The starting design was a 71-residue helical minibinder lying along the helices of a bacterial OmpH family outer membrane protein.

Target sequence: MNGVIMFTTMRSVFLASLLYLPSAALAGGIGIVDFQKAINEVKEGKAAKTKIDSMFASKRETLQKQEQELKSKFETYQKQKSLLAPAVQQEQEQALMQMQMQLQQAVMQSEQEVQQIYAQEMEALIKKMKTISGEIGQSKSLDLVLETTESGVVYQASSVVDITPEVIKMYDSRHP

Starting sequence: DEDEIEELLEELQELAEDDDADFDEIEDLAEEIESAIEDDDDDDDFGFNPYFAYIWFALISLLIQVIFQNL

This is the structural model for those sequences.
């Protein structure tokens, strides 16, 4: 128990020491960047989300039509079932079950396609933002740039440099 | 929007666990999600939301599953 407490206390003391050092004592300083905000504001990020949303809307329309067709075929079968010979009933029920299975596969495939392209587009954007953030960090003589979503920062002093607006501006300049 | 997504996920889970859930209840929730998707397009958080997409695909899959039970 004391070992865990000492370990946690040493981490807290380290963070507190960084907060109380004068900015002039830290060579270069620390930057932060919010990639989620930058993705939402850059033109290429907006275009990527619009493209994915259009694909998702198209998938929704297609799948809704197929679901409505399956429902309609099932309703028709139910209304006429008592007029059909037992062998015909079995044949039509098997066909409906096959259509249901195929439609479930189409749903699963459509979700995988939508989520996969979203992940690929976000990865490509973040890769470019990391490069730009490094260049801005170097131009400002920063020692470190932390991404706000992933780094677990719980406090930032006013001396910390937020480069998010510059990342957005430079991103759009390079990727119209 | 995280609160809205969490509420929709809870409603989806309740429908999936309800053996008596019918087609109309699932369709009503699917319409609610369609509306949320369209409203999100008018926001500064532009375009596609992967969590709304997860929920929508789950709902259409559940809708397809229950066609033969309730019709």
């Amino acid at each position: 128990m004391n070992g865990v407490i000492m370990f946690t206390t040493m981490r807290s003391v380290f963070l507190a020491s960084l907060l109380y050092l004068p900015s002039a004592a830290l060579a270069g300083g620390i930057g932060i960047v919010d990639f989620q905000k930058a993705i939402n504001e850059v033109k290429e990020g907006k275009a990527a989300k619009t493209k994915i949303d259009s694909m998702f809307a198209s998938k929704r329309e297609t799948l809704q039509k197929q679901e409505q067709e399956l429902k309609s075929k099932f309703e028709t079968y139910q209304k006429q079932k008592s007029l059909l010979a037992p062998a015909v009933q079995q044949e039509q029920e098997q066909a409906l079950m096959q259509m249901q299975m195929q439609l479930q596969q189409a749903v699963m495939q459509s979700e995988q396609e939508v989520q996969q392209i979203y992940a690929q587009e976000m990865e490509a954007l973040i890769k470019k933002m990391k490069t730009i953030s490094g260049e801005i960090g170097q131009s400002k003589s920063l020692d470190l740039v932390l991404e706000t979503t992933e780094s677990g920062v719980v406090y930032q002093a006013s001396s910390v440099v937020d480069i998010t607006p510059e990342v957005i501006k430079m991103y759009d300049s390079r990727h119209p | 929007d995280e609160d809205e997504i969490e509420e929709l996920l809870e409603e989806l889970q309740e429908l999936a666990e309800d053996d008596d859930a019918d087609f109309d209840e699932i369709e009503d929730l699917a319409e609610e999600i369609e509306s949320a998707i369209e409203d999100d397009d008018d926001d500064d958080d532009f375009g596609f939301n992967p969590y709304f997409a997860y929920i929508w695909f789950a709902l259409i899959s559940l809708l397809i599953q229950v066609i033969f039970q309730n019709l």

The binder's third helix and flanking loops laid a row of hydrophobic side chains against the target, from Phe48 to Leu71, while its second helix added polar and packing contacts alongside. All structures and outcomes here were computed rather than measured. Each variant was built on the template, the best design up to that point.

In W56Y+I64S, the binder's Trp56 had rested on target Phe56, Arg60, Leu63 and Gln64, and its Ile64 on Glu67, Leu103 and Gln104. Set against the template, the variant was predicted to bind far worse. No reliable pose emerged, though shrinking two large side chains may have removed too much buried surface.

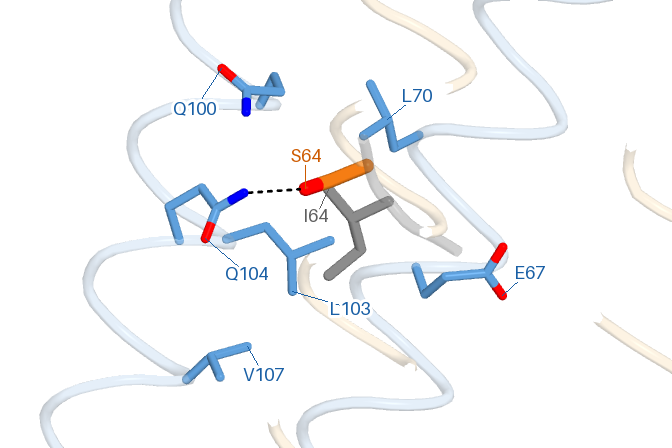
I64S near target Glu67, Leu103 and Gln104, with the old side chain gray, the new one orange and target residues blue. Here and below, any dashes link polar atoms that lie close in one sampled model; some don't hold up in repeat predictions, and the text doesn't count them.

F57Y+S61K+L71A altered a ring lying among target Phe56, Leu63 and Val114, a serine hydrogen-bonded to target Gln104, and a leucine on target Phe74. Predicted binding was much lower. The binder found no definite placement, and the three mutations could not be told apart.

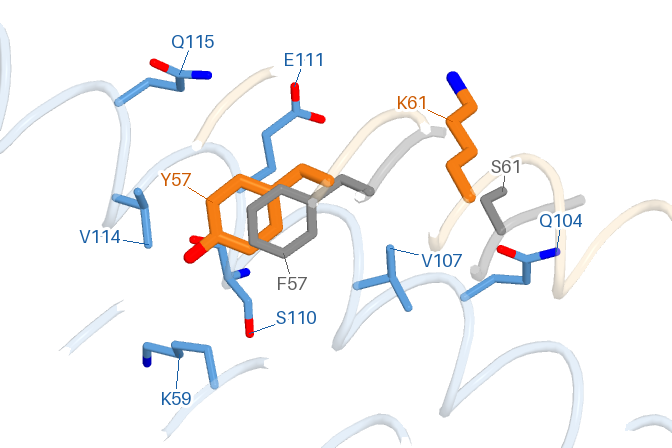
F57Y and S61K, superposed on the template's pose, near target Gln104, Glu111 and Val114.

F23Y+F46P+W56Y changed Phe23, which lay on target Glu67 and Lys71, Phe46, which grazed target Lys49, and Trp56 again. The modelled hold was stronger, and this variant became the template. Tyr23 kept its packing and added a hydrogen bond to Glu67, Pro46 settled against Lys49, and Tyr56 retained target Phe56 and Arg60. The new bond or a stiffer loop may have helped. Since tyrosine was tolerated at 56, I64S became the likelier cause of the first variant's loss.

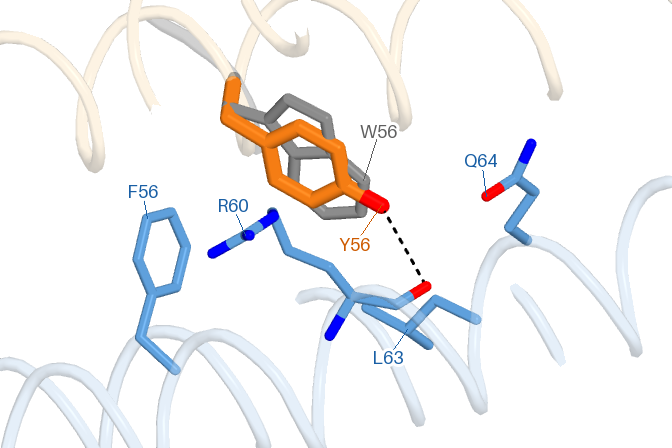
W56Y beside target Phe56, Arg60, Leu63 and Gln64.

G47H+P50F+Y54M replaced Pro50, which sat on target Tyr118, and two residues that only brushed target Asp53 and Glu111. Computed binding was far inferior to the template's. The binder took a different pose, with Phe50 and Met54 around target Phe74 and Leu96, suggesting that the new side chains favored a competing arrangement.

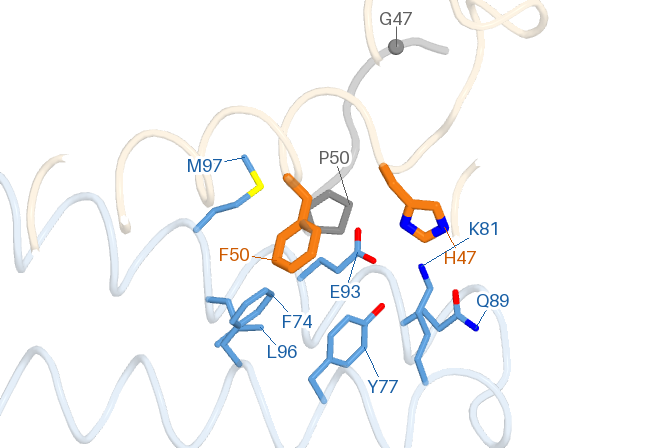
P50F and G47H near target Phe74, Tyr77 and Glu93, with the template superposed on the variant's pose.

Y56W+F57M+I64S restored the tryptophan over target Phe56 and Arg60, and replaced the ring reaching target Val114 and the isoleucine on target Leu103. Predicted binding fell sharply. Trp56 regained its old contacts, but Met57 missed Val114, and Ser64 traded its packing for a hydrogen bond to target Gln104. That bond was probably poor compensation for lost hydrophobic contact.

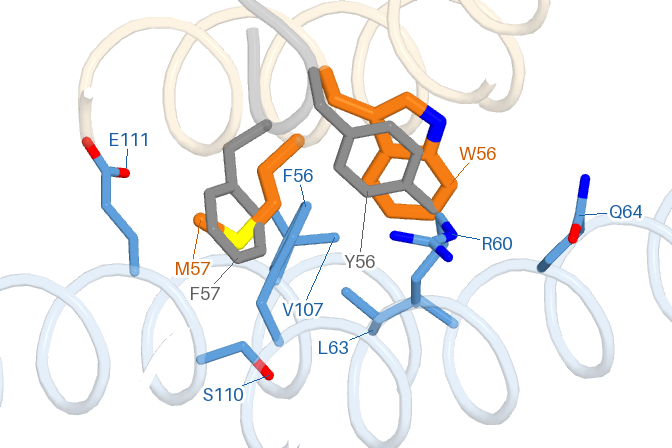
F57M and Y56W among target Phe56, Arg60, Leu63 and Glu111.

D41I+P50F removed an aspartate close to the like charge of target Asp53, along with the proline on target Tyr118. The predicted hold was weaker. Ile41 found no lasting partner, and although Phe50 packed on target Gln115 and Tyr118, the binder's Ile37 and Glu34 lost their contacts. Any relief of repulsion was apparently outweighed.

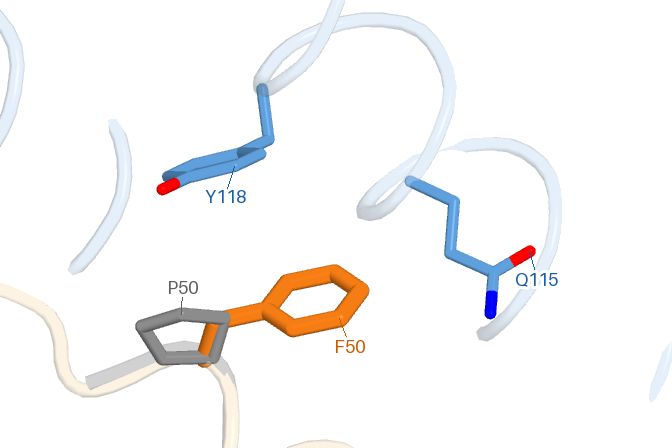
P50F beside target Gln115 and Tyr118.

F48L+F57N+I67M changed Phe48, nestled among target Ile52, Phe56, Val114 and Tyr118, its aromatic partner Phe57, and Ile67 on target Leu70. Against the template, modelled binding was far poorer. No trustworthy pose remained, plausibly because both rings covering target Phe56 and Val114 were gone.

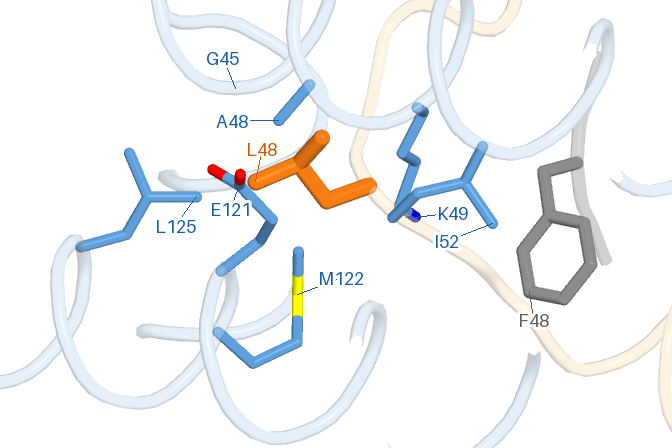
F48L, superposed on the template's pose, near target Lys49, Ile52 and Met122.

I64L+L71Y exchanged the residues resting on target Leu103 and Phe74, respectively. Expected binding was much lower, and the pose was uncertain. Both replacements could still pack in principle, so shape may have mattered, but no contacts were available to explain the result.

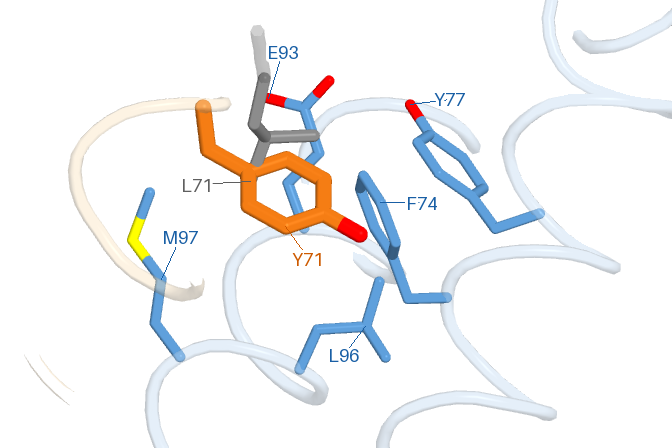
L71Y, superposed on the template's pose, near target Phe74, Tyr77 and Leu96.

I37Y+G47R replaced an isoleucine on target Phe56 and Arg60 and a loop glycine near target Asp53. The computed hold was far weaker. Tyr37 hydrogen-bonded to Asp53 but left Arg60, and Arg47 reached target Gln36 and Asn40. These contacts did not explain the loss, although both substitutions of Gly47 had now fared badly, hinting that the loop needed its flexibility.

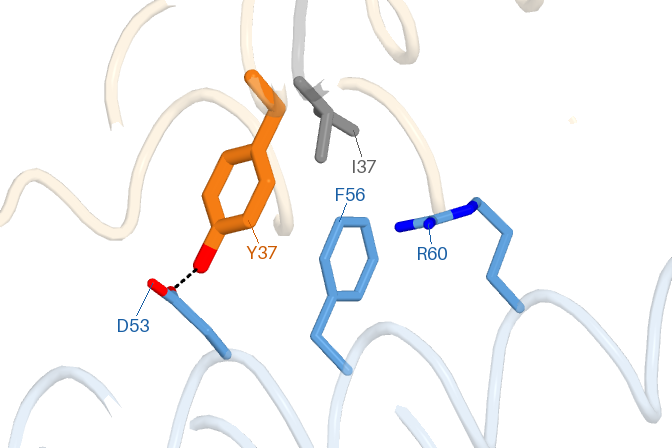
I37Y beside target Asp53, Phe56 and Arg60.

I60V+L63N altered two binder residues packed on target Glu67, the first also touching target Val107. The variant was predicted to be far inferior to the template. Val60 kept only Val107, and Asn63 hydrogen-bonded to Glu67 while the binder's Tyr23 lost its bond and packing there. One polar contact seemed to have displaced another at the expense of packing.

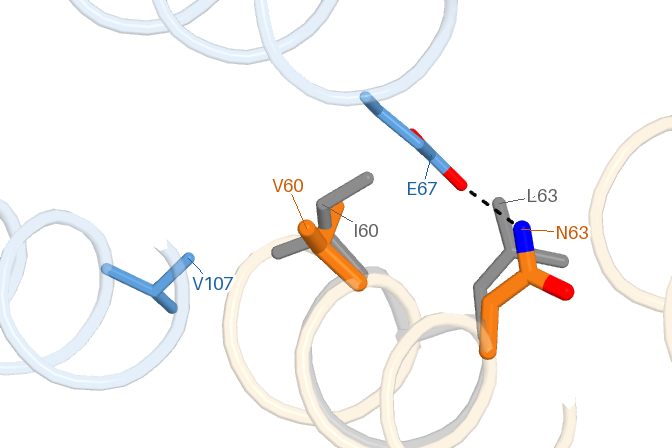
I60V and L63N near target Glu67 and Val107.

D41E+F48Q+L63N lengthened the acid near target Asp53, replaced the ring beside target Ile52 and Tyr118, and changed the leucine on target Glu67. Predicted binding dropped steeply, with no settled pose. Making two packing residues polar while retaining the charge repulsion was a plausible cause.

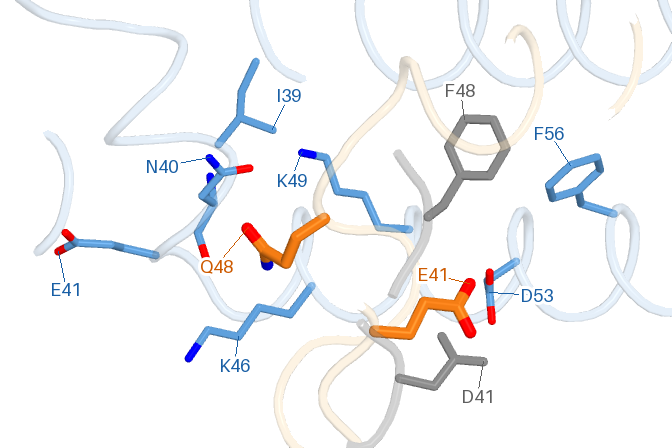
F48Q and D41E, superposed on the template's pose, near target Lys49, Asp53 and Phe56.

A53G+F57V+I67Y changed two residues touching target Phe56 and one touching target Leu70 and Lys71. The modelled hold was much weaker, and the binder's placement was doubtful. Glycine may have loosened the helix, and valine probably could not fill the space left by Phe57.

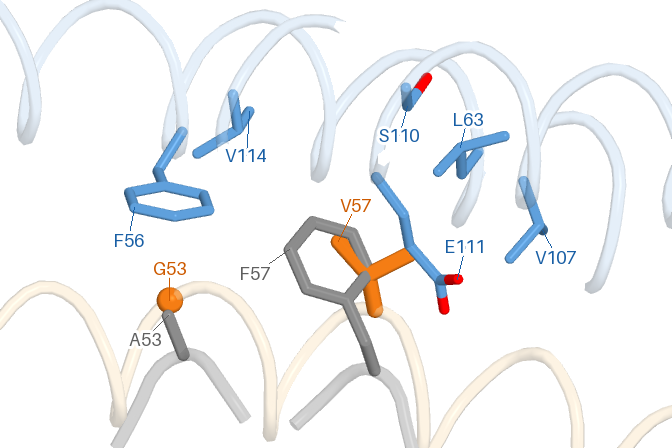
F57V and A53G near target Phe56, Leu63 and Val114.

F48Q+Y56F+S61T altered the loop's aromatic ring, the tyrosine on target Phe56 and Arg60, and the serine bonded to target Gln104. Compared with the template, it was expected to bind far less well. The binder's new Phe56 packed broadly, but Gln48 kept only target Lys49 and Thr61 lost the hydrogen bonds. Either loss could have contributed.

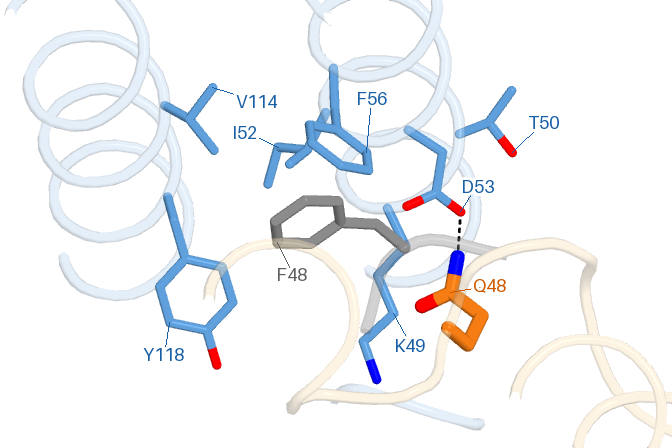
F48Q among target Lys49, Ile52, Phe56 and Tyr118.

Y56S+I60T replaced the ring on target Phe56 and Arg60 and the isoleucine on target Glu67 and Val107. Computed binding was lower. Ser56 still touched Phe56 and hydrogen-bonded to Arg60, but Thr60 made only glancing contact and the binder's Ile37 came away. The smaller side chains probably covered this surface less well.

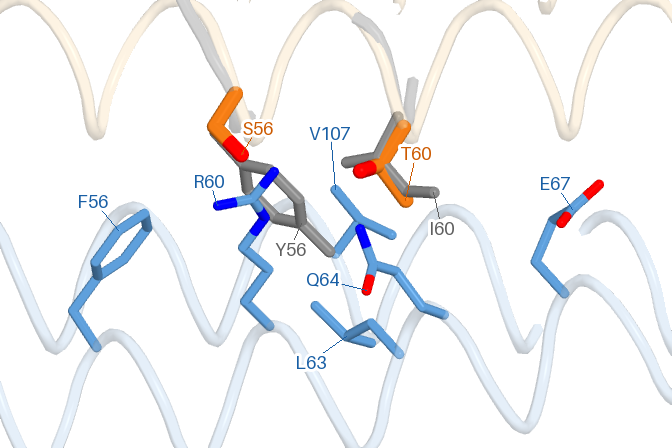
Y56S and I60T near target Phe56, Arg60 and Val107.

F52Q+Y56H+Q65D changed Phe52, which had no persistent contact, Tyr56 on target Phe56 and Arg60, and Gln65, which skimmed target Gln100 and Gln104. The predicted hold was far weaker. His56 kept the tyrosine's partners and Asp65 bonded to Gln104, while the binder's Ile37 again disengaged. The contacts did not account for so large a drop.

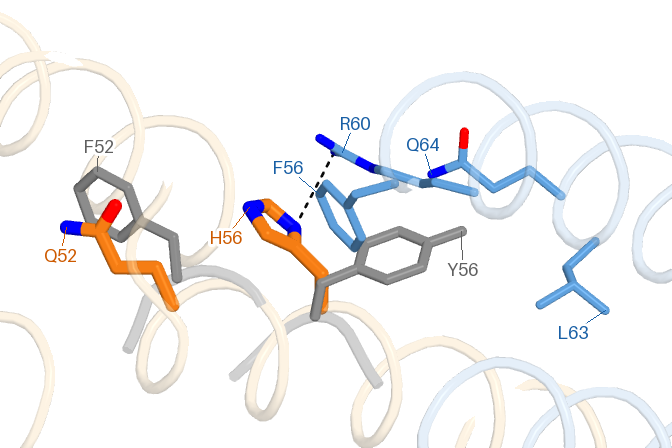
Y56H and F52Q near target Phe56, Arg60 and Gln64.

I37E+F57Y+I64H substituted two residues packed on target Phe56 and one on target Leu103. Modelled binding fell far below the template's, without a dependable pose. All three mutations brought polar groups to packing sites, where shedding water was probably costly.

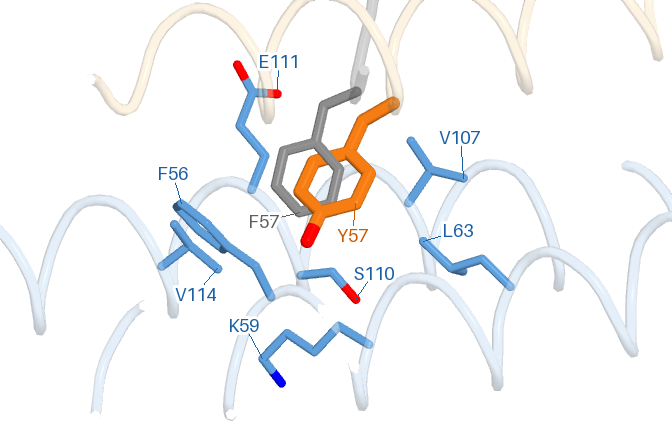
F57Y, superposed on the template's pose, among target Phe56, Leu63 and Val114.

F48M+I60L changed the ring spanning target Lys49 to Tyr118 and the isoleucine on target Glu67 and Val107. Predicted binding was much lower. The pose shifted, and while Leu60 added target Leu63, Met48 held only target Ile52 and Phe56. A flexible chain seemed unable to bridge the site as the flat ring had.

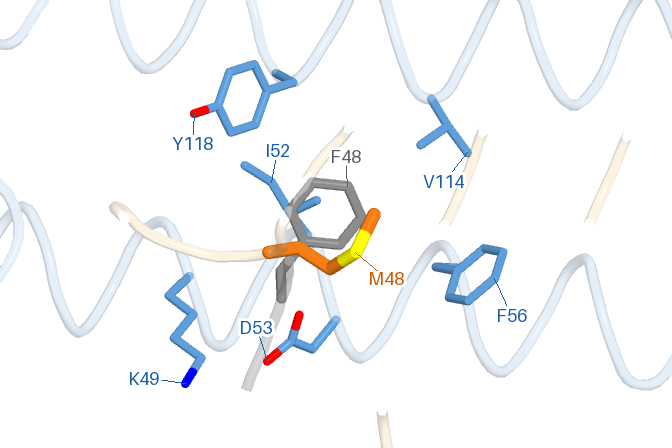
F48M among target Ile52, Phe56, Val114 and Tyr118.

A30Y+E34N replaced an alanine with no regular contact and a glutamate salt-bridged to target Arg60. The computed hold was stronger, and both mutations were kept. Tyr30 only grazed target Gln64, and Asn34 grazed Arg60 and Gln64. Elsewhere, the binder's Ile60 moved from target Glu67 to Leu63, and its Phe68 gained target Met97. The salt bridge was evidently dispensable, and the benefit may have come indirectly from reseating the third helix.

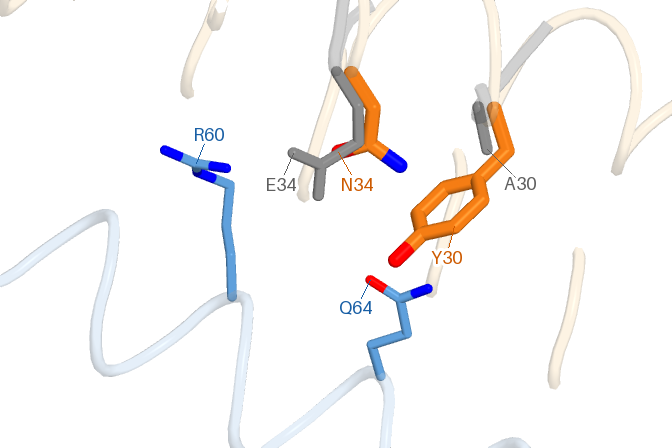
E34N and A30Y near target Arg60 and Gln64.

This variant, carrying F23Y+A30Y+E34N+F46P+W56Y, was the best overall. Its interface was confidently modelled, and it was predicted to bind far better than the starting design.

Final sequence: DEDEIEELLEELQELAEDDDADYDEIEDLYEEINSAIEDDDDDDDPGFNPYFAYIYFALISLLIQVIFQNL

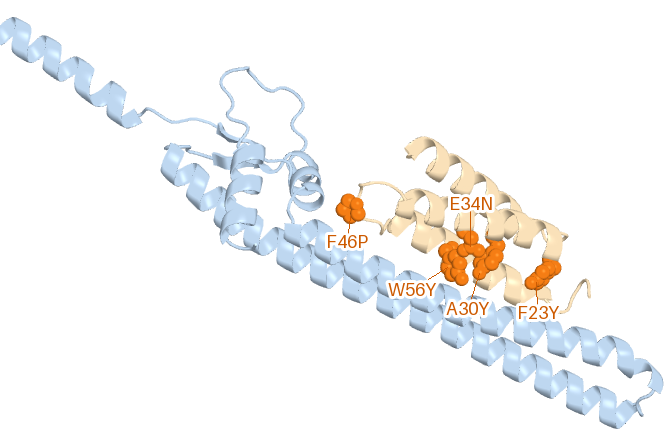
The final complex, with the target pale blue, the binder pale orange and side chains differing from the start as orange spheres.

For this target, the predictions favored a continuous, closely fitted hydrophobic strip, although no mutation was tested alone. Phenylalanines at binder positions 48 and 57 covered the patch around target Phe56 and Val114, and every variant replacing either fared far worse. Isoleucines at 37, 60 and 64 suited target Phe56, Val107 and Leu103, respectively, and Leu63 lay on target Glu67. Ile67, Phe68 and Leu71 extended the strip over target Leu70 and Phe74. An aromatic ring suited position 56, and a small serine at 61 supplied hydrogen bonds to target Gln104.

The favored changes lay mostly at the margins: Tyr23 bonding to target Glu67, Pro46 against target Lys49, and Tyr30 with Asn34 near target Gln64. The predictions argued against shrinking the strip's side chains, trading their packing for polar contacts, or adding bulk at Gly47 and Pro50. Even conservative hydrophobic swaps within the strip appeared only in variants predicted to bind worse.